Nanobody designs against a DUF4258 domain-containing protein

Target, a bacterial DUF4258 domain-containing protein: MKIQYSKHALAKIEERKIDKTLIERVLINAELTFYDIVNRTFVGISKVKIQEFETNLVVVYTKSEENFKIVTVYPCKNIEKEIKAKEKNRWIRI

Starting nanobody binder, numbered sequentially rather than by an antibody scheme: DVQLQASGGGSVQAGGSLRLSCVASQNISDFLLMGWYRQVPGSQRERVALIIQNITRNAGSVEGRFTISRDNAKNSIYLQMNNLKPEDSAVYYCRAVSSGDYWGQGTQVTVSS

Folding the sequences together gives this model.
């Protein structure tokens, strides 16, 4: 498995002090996975702890065979609201 | 609106092969997603292999053993299953997403050790 990070993703990781091992765990075994038909990206979501706070980590990525490219990452506390909004017209649960 | 008919299941010995077929009632060339899920009684359906906007995604447990393909002329997708194991025993369902989210009725696969 090879993982590349966009410049934007690296900036978000540093800004939010996200451990890259959390991102790797989401890529391997996400609790929820969606496909974004607008961006043509996969979206993996799992509960994580970041700096002692429980949240949901959203990992946006593309995949080719065993090669992953992380487009962006962000924490999201109210994941049910985010999913409800995105499933209307762009996220397909897979 | 879209009807999906899954077939090709059956009983085989471990190490054997099966080919599942799913025929759609409409042209599949415009579908956003088509693919296969499976379910063992008492568990949730799990992803097996999908084609999403021409991107193939397989479950890790079937990587290298199962191959999803499609034939637009026959409005069909296929799952070639090689080197079958007892843990592959399940009801296999095809799924398609277009204007709606559609499921077939399933086909049983049973693998004996």
């Amino acid at each position: 498995m090879k993982i590349q990070y966009s410049k934007h993703a690296l900036a978000k990781i540093e800004e939010r002090k996200i451990d890259k091992t959390l991102i790797e765990r989401v890529l391997i075994n996400a609790e929820l996975t969606f496909y974004d038909i607008v961006n043509r990206t996969f979206v993996g979501i799992s509960k994580v702890k970041i700096q002692e706070f429980e949240t949901n980590l959203v990992v946006v990525y593309t995949k080719s065979e065993e090669n992953f490219k992380i487009v962006t990452v962000y924490p999201c506390k109210n994941i049910e609201k985010e999913i409800k909004a995105k499933e209307k017209n762009r996220w397909i649960r897979i | 609106d879209v009807q999906l008919q899954a077939s090709g299941g059956g009983s085989v010995q471990a190490g054997g092969s099966l080919r599942l077929s799913c025929v759609a009632s409409q042209n599949i060339s415009d579908f956003l997603l088509m693919g296969w899920y499976r379910q063992v009684p008492g568990s949730q359906r799990e992803r097996v292999a999908l084609i999403i906007q021409n991107i193939t995604r397989n479950a890790g447990s079937v990587e290298g053993r199962f191959t999803i393909s499609r034939d637009n002329a026959k409005n069909s997708i296929y799952l070639q299953m090689n080197n079958l194991k007892p843990e592959d025993s399940a009801v296999y369902y095809c799924r398609a997403v277009s204007s709606g989210d559609y499921w077939g009725q399933g086909t049983q696969v049973t693998v004996s050790s």

All structures and outcomes here are computed predictions, not laboratory measurements.

Binder Q53, in CDR2, hydrogen-bonds to target Y35 and rests against it and R40. What follows from swapping Q to T at position 53?

Prediction: Predicted affinity decreases, so the starting design stays. T53 only grazes target Y35, and the hydrogen bond and R40 contact disappear. Threonine is probably too short to reach them well.

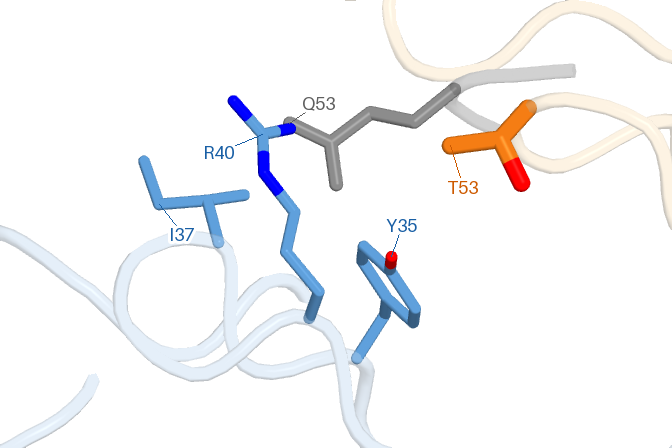
Q to T at position 53 near target Y35, I37 and R40, with the old side chain gray, the new one orange and target residues blue. Dashes in these pictures mark polar contacts in a single prediction; a bond that most other predictions lack is treated as absent in the text.

Binder L32 touches target I37 and I92, while binder I52 lies against target Y35, F42 and I94. What happens with L to W at position 32 and I to K at position 52?

Prediction: Predicted affinity decreases sharply, and no reliable complex emerges. Tryptophan may crowd its site, and lysine brings charge to a hydrophobic surface. Either could be responsible.

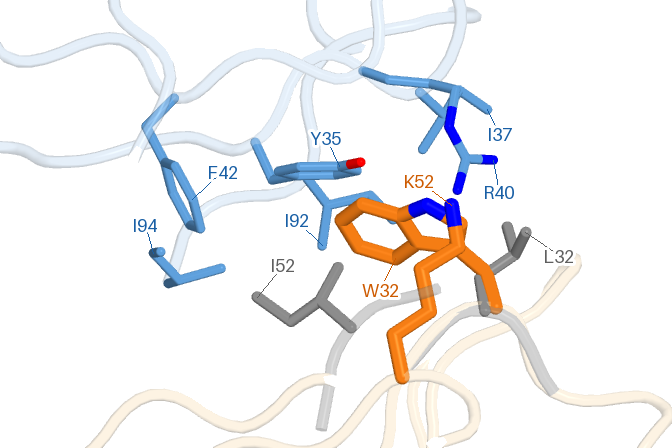
The swaps at 32 and 52, overlaid on the earlier pose, with target Y35, I37, F42, I92 and I94.

Binder L50 contacts target I94, and binder R95, in CDR3, hydrogen-bonds to the backbone of target R93. How does a design fare with L to Q at position 50 and R to L at position 95?

Prediction: There is a large decrease in predicted affinity, and the binder's placement becomes uncertain. Glutamine is a polar partner for isoleucine, and leucine's side chain cannot hydrogen-bond, so both are plausible causes.

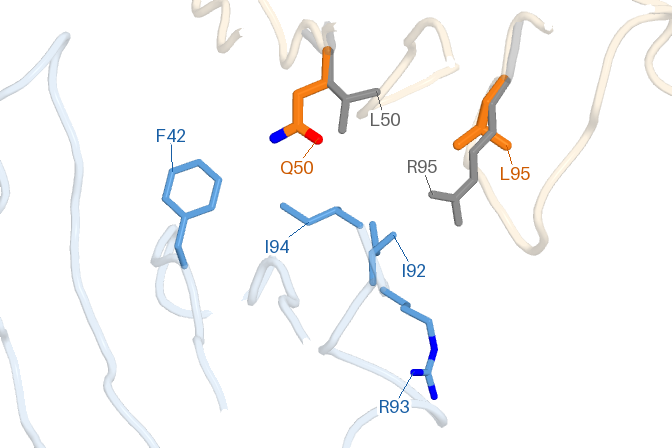
The swaps at 50 and 95, overlaid on the earlier pose, with target I92, R93 and I94.

What about R to G at position 95 alone, where the binder's arginine bonds to the backbone of target R93?

Prediction: Predicted affinity decreases greatly, with no trustworthy binding arrangement. This single swap suggests that R95 is an anchor, probably through that hydrogen bond, although glycine may also loosen the binder's backbone.

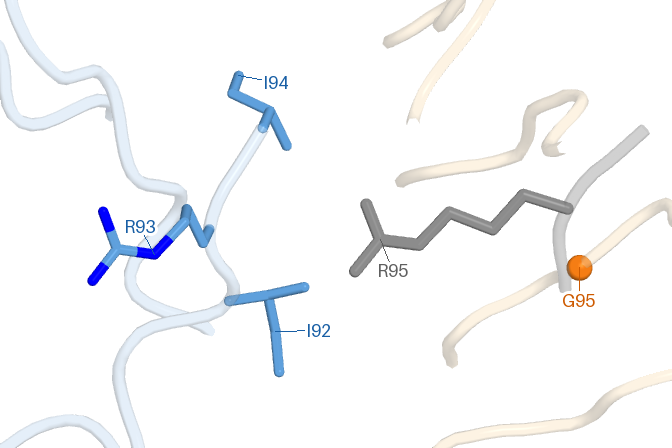
R to G at position 95, with target I92, R93 and I94.

Binder I52 meets target Y35, F42 and I94, and binder R95 reaches target R93. What comes of combining I to H at position 52 with R to G at position 95?

Prediction: Again the model cannot place the binder, and predicted affinity decreases steeply. The glycine swap does this by itself, so we learn only that histidine does not rescue it.

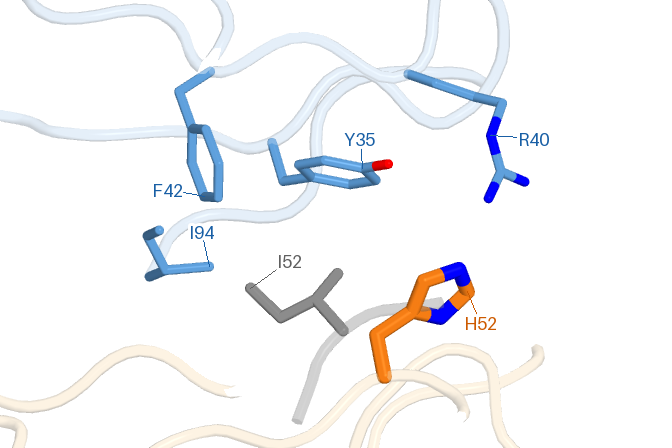
I to H at position 52, overlaid on the earlier pose, with target Y35, F42 and I94.

Binder L32 sits against target I37 and I92, and binder I55 just brushes target Y35. What is the effect of L to W at position 32 with I to G at position 55?

Prediction: A large decrease in predicted affinity leaves no dependable complex. Both designs containing W32 behave this way, hinting that its ring is too bulky, but glycine could also unsettle CDR2.

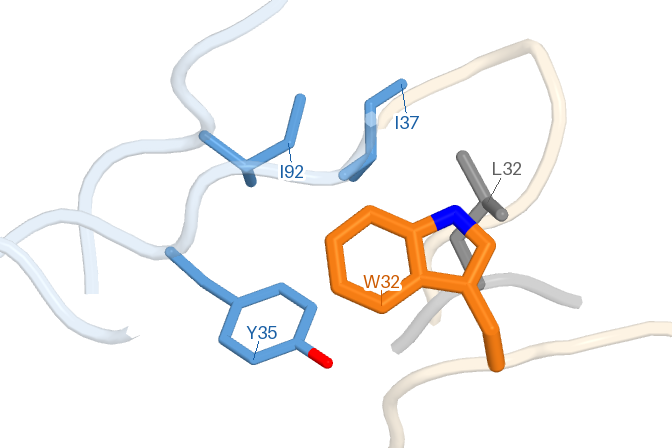
L to W at position 32, with target Y35, I37 and I92.

Binder Q53 contacts target Y35 and R40, hydrogen-bonding to the tyrosine, while binder T56 has no lasting partner on the target. What do Q to R at position 53 and T to I at position 56 do?

Prediction: Predicted affinity increases, and both swaps carry forward in the best design so far. R53 lies along target Y35 and R40, and I56 skims target K63. Binder L32 gains target Y35, though it and binder V97 lose I92. Arginine's long chain may fit well enough to offset repulsion from R40, but neither swap can be credited separately.

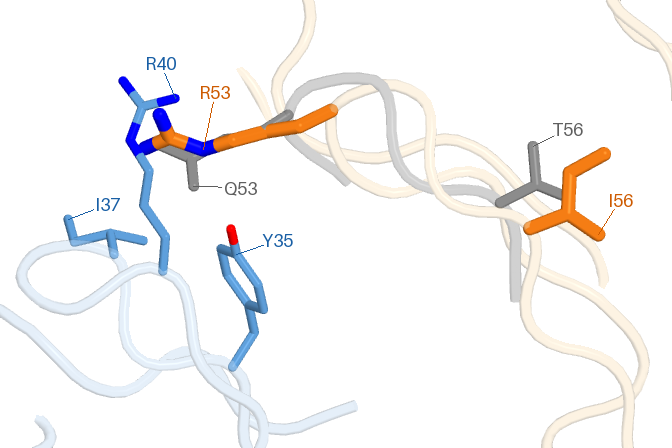
The swaps at 53 and 56, with target Y35, I37 and R40.

Binder L50 touches target I94, and binder R57 leans on target F42 and hydrogen-bonds to Y61. What results from L to Q at position 50 and R to E at position 57?

Prediction: Predicted affinity decreases markedly. The binder settles differently, with Q50 hardly reaching target I94 and E57 lacking a consistent partner. Binder I52 and R53 both leave target Y35. These polar replacements probably cover the hydrophobic surface poorly.

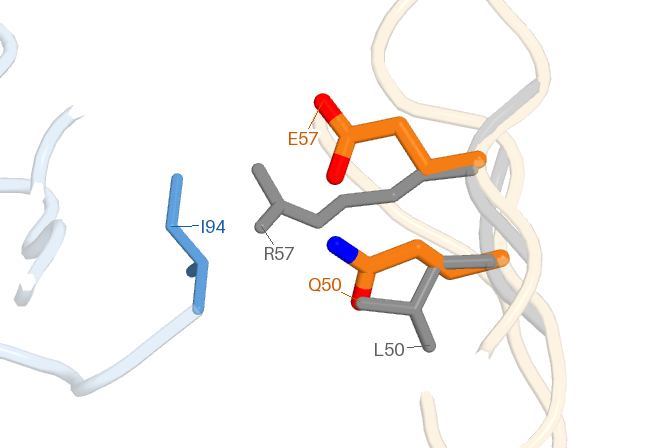
The swaps at 50 and 57, with target I94 and the old binder overlaid on the new pose.

Binder I52 contacts target Y35, F42 and I94, and binder R53 contacts target Y35 and R40. How do I to L at position 52 and R to N at position 53 compare with the best design so far?

Prediction: The result is a decrease in predicted affinity. L52 keeps the aromatic partners but loses I94, and N53 hydrogen-bonds to Y35 but leaves R40. Binder I55 also loses target F42, and binder R57 its bond to target Y61. The loop may fit less snugly, through either swap.

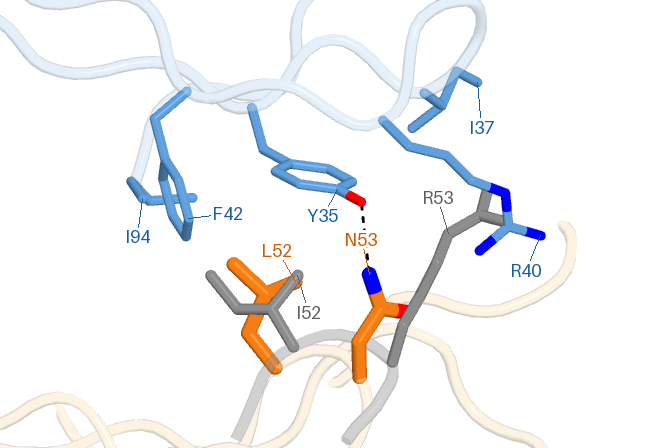
The swaps at 52 and 53, with target Y35, R40, F42 and I94.

Binder L32, in CDR1, now rests against target Y35 and I37. What does L to I at position 32 do?

Prediction: Predicted affinity increases, making this the best design so far. I32 keeps those partners and adds target I92. Binder V97 regains target I92 and binder R57 reaches target I94, while binder R53 eases off target R40. Branching nearer the backbone seems to suit this hydrophobic patch.

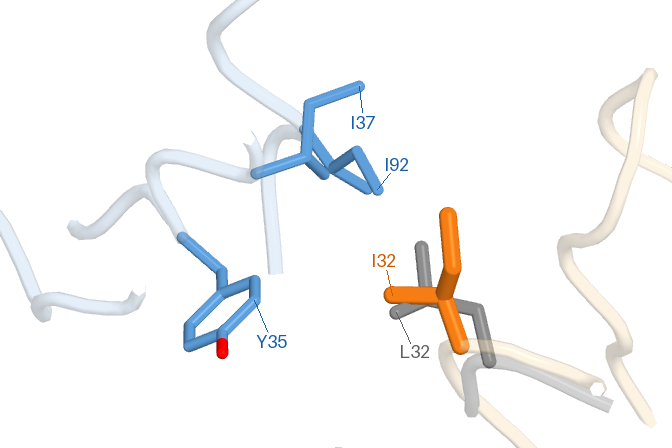
L to I at position 32, with target Y35, I37 and I92.

Binder I55 by now lies against target F42. What is the outcome of I to T at position 55?

Prediction: Predicted affinity decreases. T55 still touches F42, so the contacts alone do not explain it. A smaller, more polar side chain may simply gain less from covering the ring.

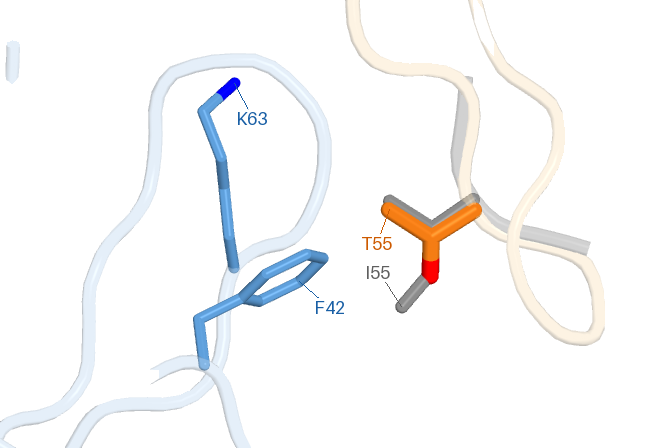
I to T at position 55, with target F42 and K63.

Binder I52 covers target Y35, F42 and I94, and binder R53 touches target Y35 near the positive R40. What happens with I to Q at position 52 and R to Q at position 53?

Prediction: Predicted affinity decreases sharply, and no convincing complex forms. The starting design accommodates Q53, so a polar amide at the hydrophobic position 52 is the likelier cause, though it is not tested alone.

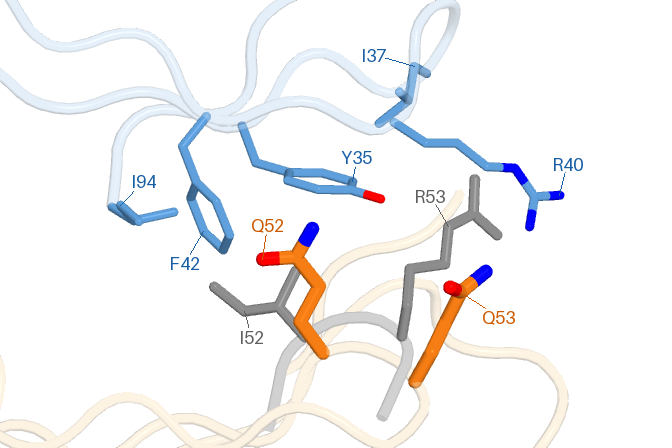
The swaps at 52 and 53, overlaid on the earlier pose, with target Y35, R40, F42 and I94.

Binder R57 contacts target F42 and I94 and hydrogen-bonds to Y61, while binder N58 makes no regular contact. What follows from R to L at position 57 and N to Y at position 58?

Prediction: Predicted affinity increases, and the best design so far takes both swaps. L57 nestles against target F42 and K63, giving up Y61 and I94. Binder R53 shifts its packing from target Y35 to R40. Leucine may suit the aromatic ring and the lysine's hydrocarbon stem. Y58 finds no stable partner, but an indirect contribution remains possible.

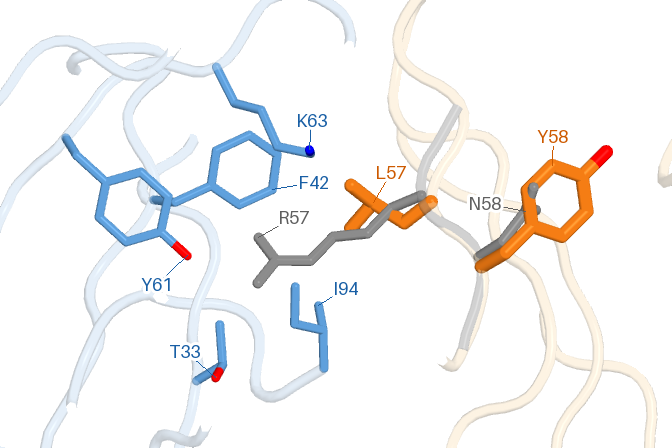
The swaps at 57 and 58, with target F42, Y61, K63 and I94.

Binder I52 still meets target Y35, F42 and I94. What about I to V at position 52?

Prediction: Predicted affinity is essentially unchanged, and I52 stays. V52 keeps Y35 and F42 but loses I94. Hydrophobic contact with the rings apparently matters more here than reaching I94.

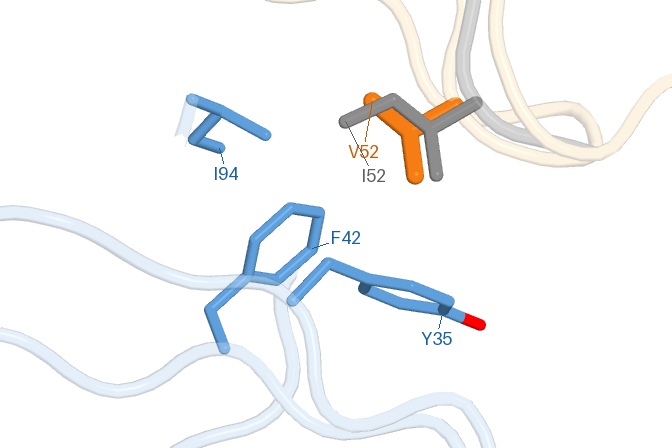
I to V at position 52, with target Y35, F42 and I94.

Binder I32 sits against target Y35, I37 and I92. How does I to K at position 32 fare?

Prediction: A large decrease in predicted affinity follows. K32 still touches I37 and I92 but loses Y35. Binder I52 loses target F42, and binder R53 loses both R40 and its hydrogen bond to Y35 on the target. A charge among hydrophobic residues is probably costly and seems to disturb neighboring contacts.

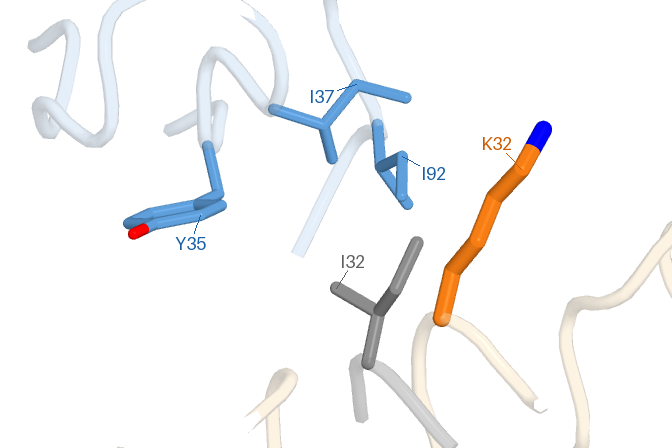
I to K at position 32, with target Y35, I37 and I92.

Binder L50 contacts target I94, and binder I55 contacts target F42. What is the effect of L to A at position 50 with I to M at position 55?

Prediction: Predicted affinity decreases. A50 no longer reaches the target, while M55 stays on F42. The gap beside I94 is a likely cause, although methionine may also fit less well.

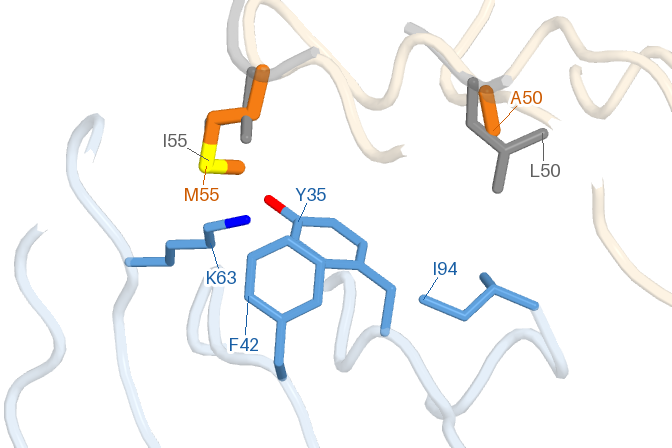
The swaps at 50 and 55, with target F42 and I94.

Binder L50 touches target I94, while binder R53 hydrogen-bonds to target Y35 and lies against R40. What comes of L to R at position 50 and R to N at position 53?

Prediction: Predicted affinity decreases greatly. The binder reorients, leaving R50 only marginally on target I94, while N53 meets target F42 and hydrogen-bonds to the K63 backbone. Binder I32 loses target I37, and binder I52 loses target Y35. A bulky charge beside I94 may drive the move, though N53 could share the blame.

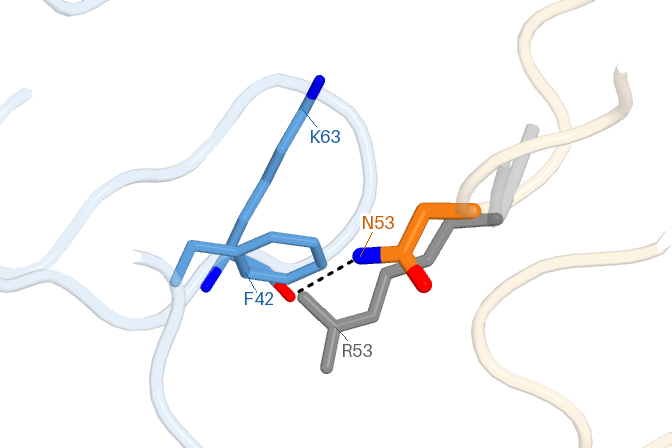
R to N at position 53, with target F42 and K63 and the old binder overlaid on the new pose.

Binder L33 lightly brushes target I92 and I94, and binder I55 rests on target F42. What do L to Q at position 33 and I to G at position 55 do?

Prediction: The complex becomes unreliable, with a steep decrease in predicted affinity. Glycine removes the side chain that covers F42, and glutamine adds polarity beside the isoleucines. Either might account for it.

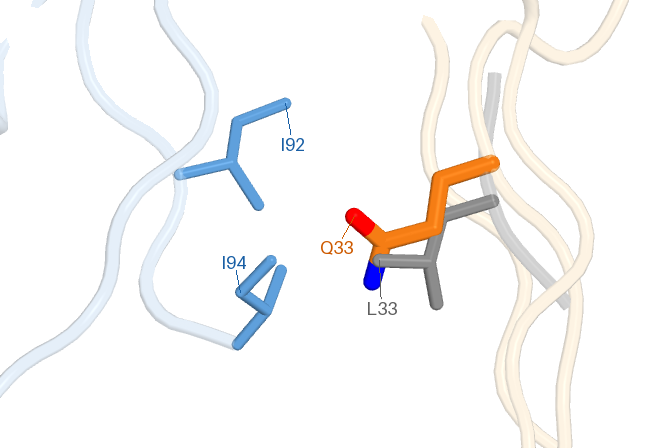
L to Q at position 33, with target I92 and I94.

Binder I32 contacts target Y35, I37 and I92, and binder R95 bonds to the target R93 backbone. What results from I to L at position 32 and R to L at position 95?

Prediction: Predicted affinity decreases sharply, and the binder has no well-defined position. Earlier designs form a complex with L32, so losing R95 is probably the main cause.

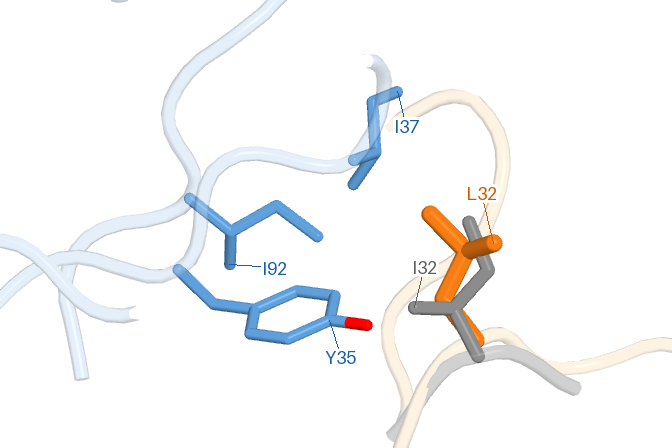
I to L at position 32, overlaid on the earlier pose, with target Y35, I37 and I92.

The best design overall carries L to I at position 32, Q to R at 53, T to I at 56, R to L at 57 and N to Y at 58. Its interface is modelled with confidence, and its predicted affinity is far above the start's.

Final binder: DVQLQASGGGSVQAGGSLRLSCVASQNISDFILMGWYRQVPGSQRERVALIIRNIILYAGSVEGRFTISRDNAKNSIYLQMNNLKPEDSAVYYCRAVSSGDYWGQGTQVTVSS

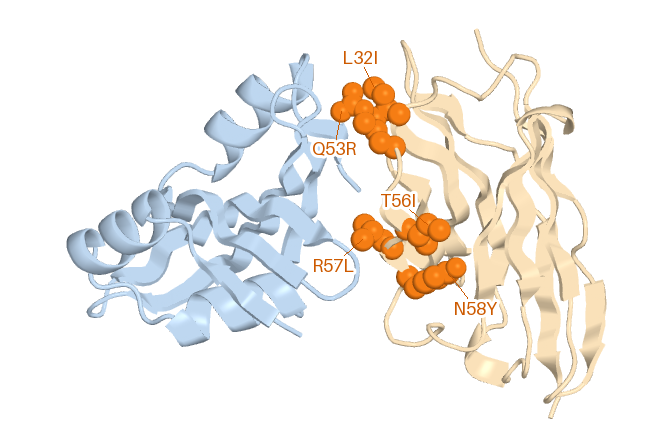
The final complex, with the target pale blue, the binder pale orange and side chains that differ from the start as orange spheres.

The predictions favor a binder that covers the target's hydrophobic Y35, I37, F42, I92 and I94 with medium-sized aliphatic side chains. On the binder, that means isoleucine at 32 and 55, isoleucine or valine at 52, and leucine at 50. Arginine at 53 and leucine at 57 are favored too, though each arrives with a second swap. The predictions also favor keeping binder R95 for its hydrogen bond to the target R93 backbone. Binder R47, which bonds to the target I94 backbone, and binder V97, against target I92, complete the interface but are never varied.

The clearest things to avoid are lysine at 32, glycine at 95, and threonine at 53 or 55. Paired swaps also warn, less directly, against tryptophan at 32, polar or charged residues at 50 and 52, alanine at 50, glycine at 55 and leucine at 95.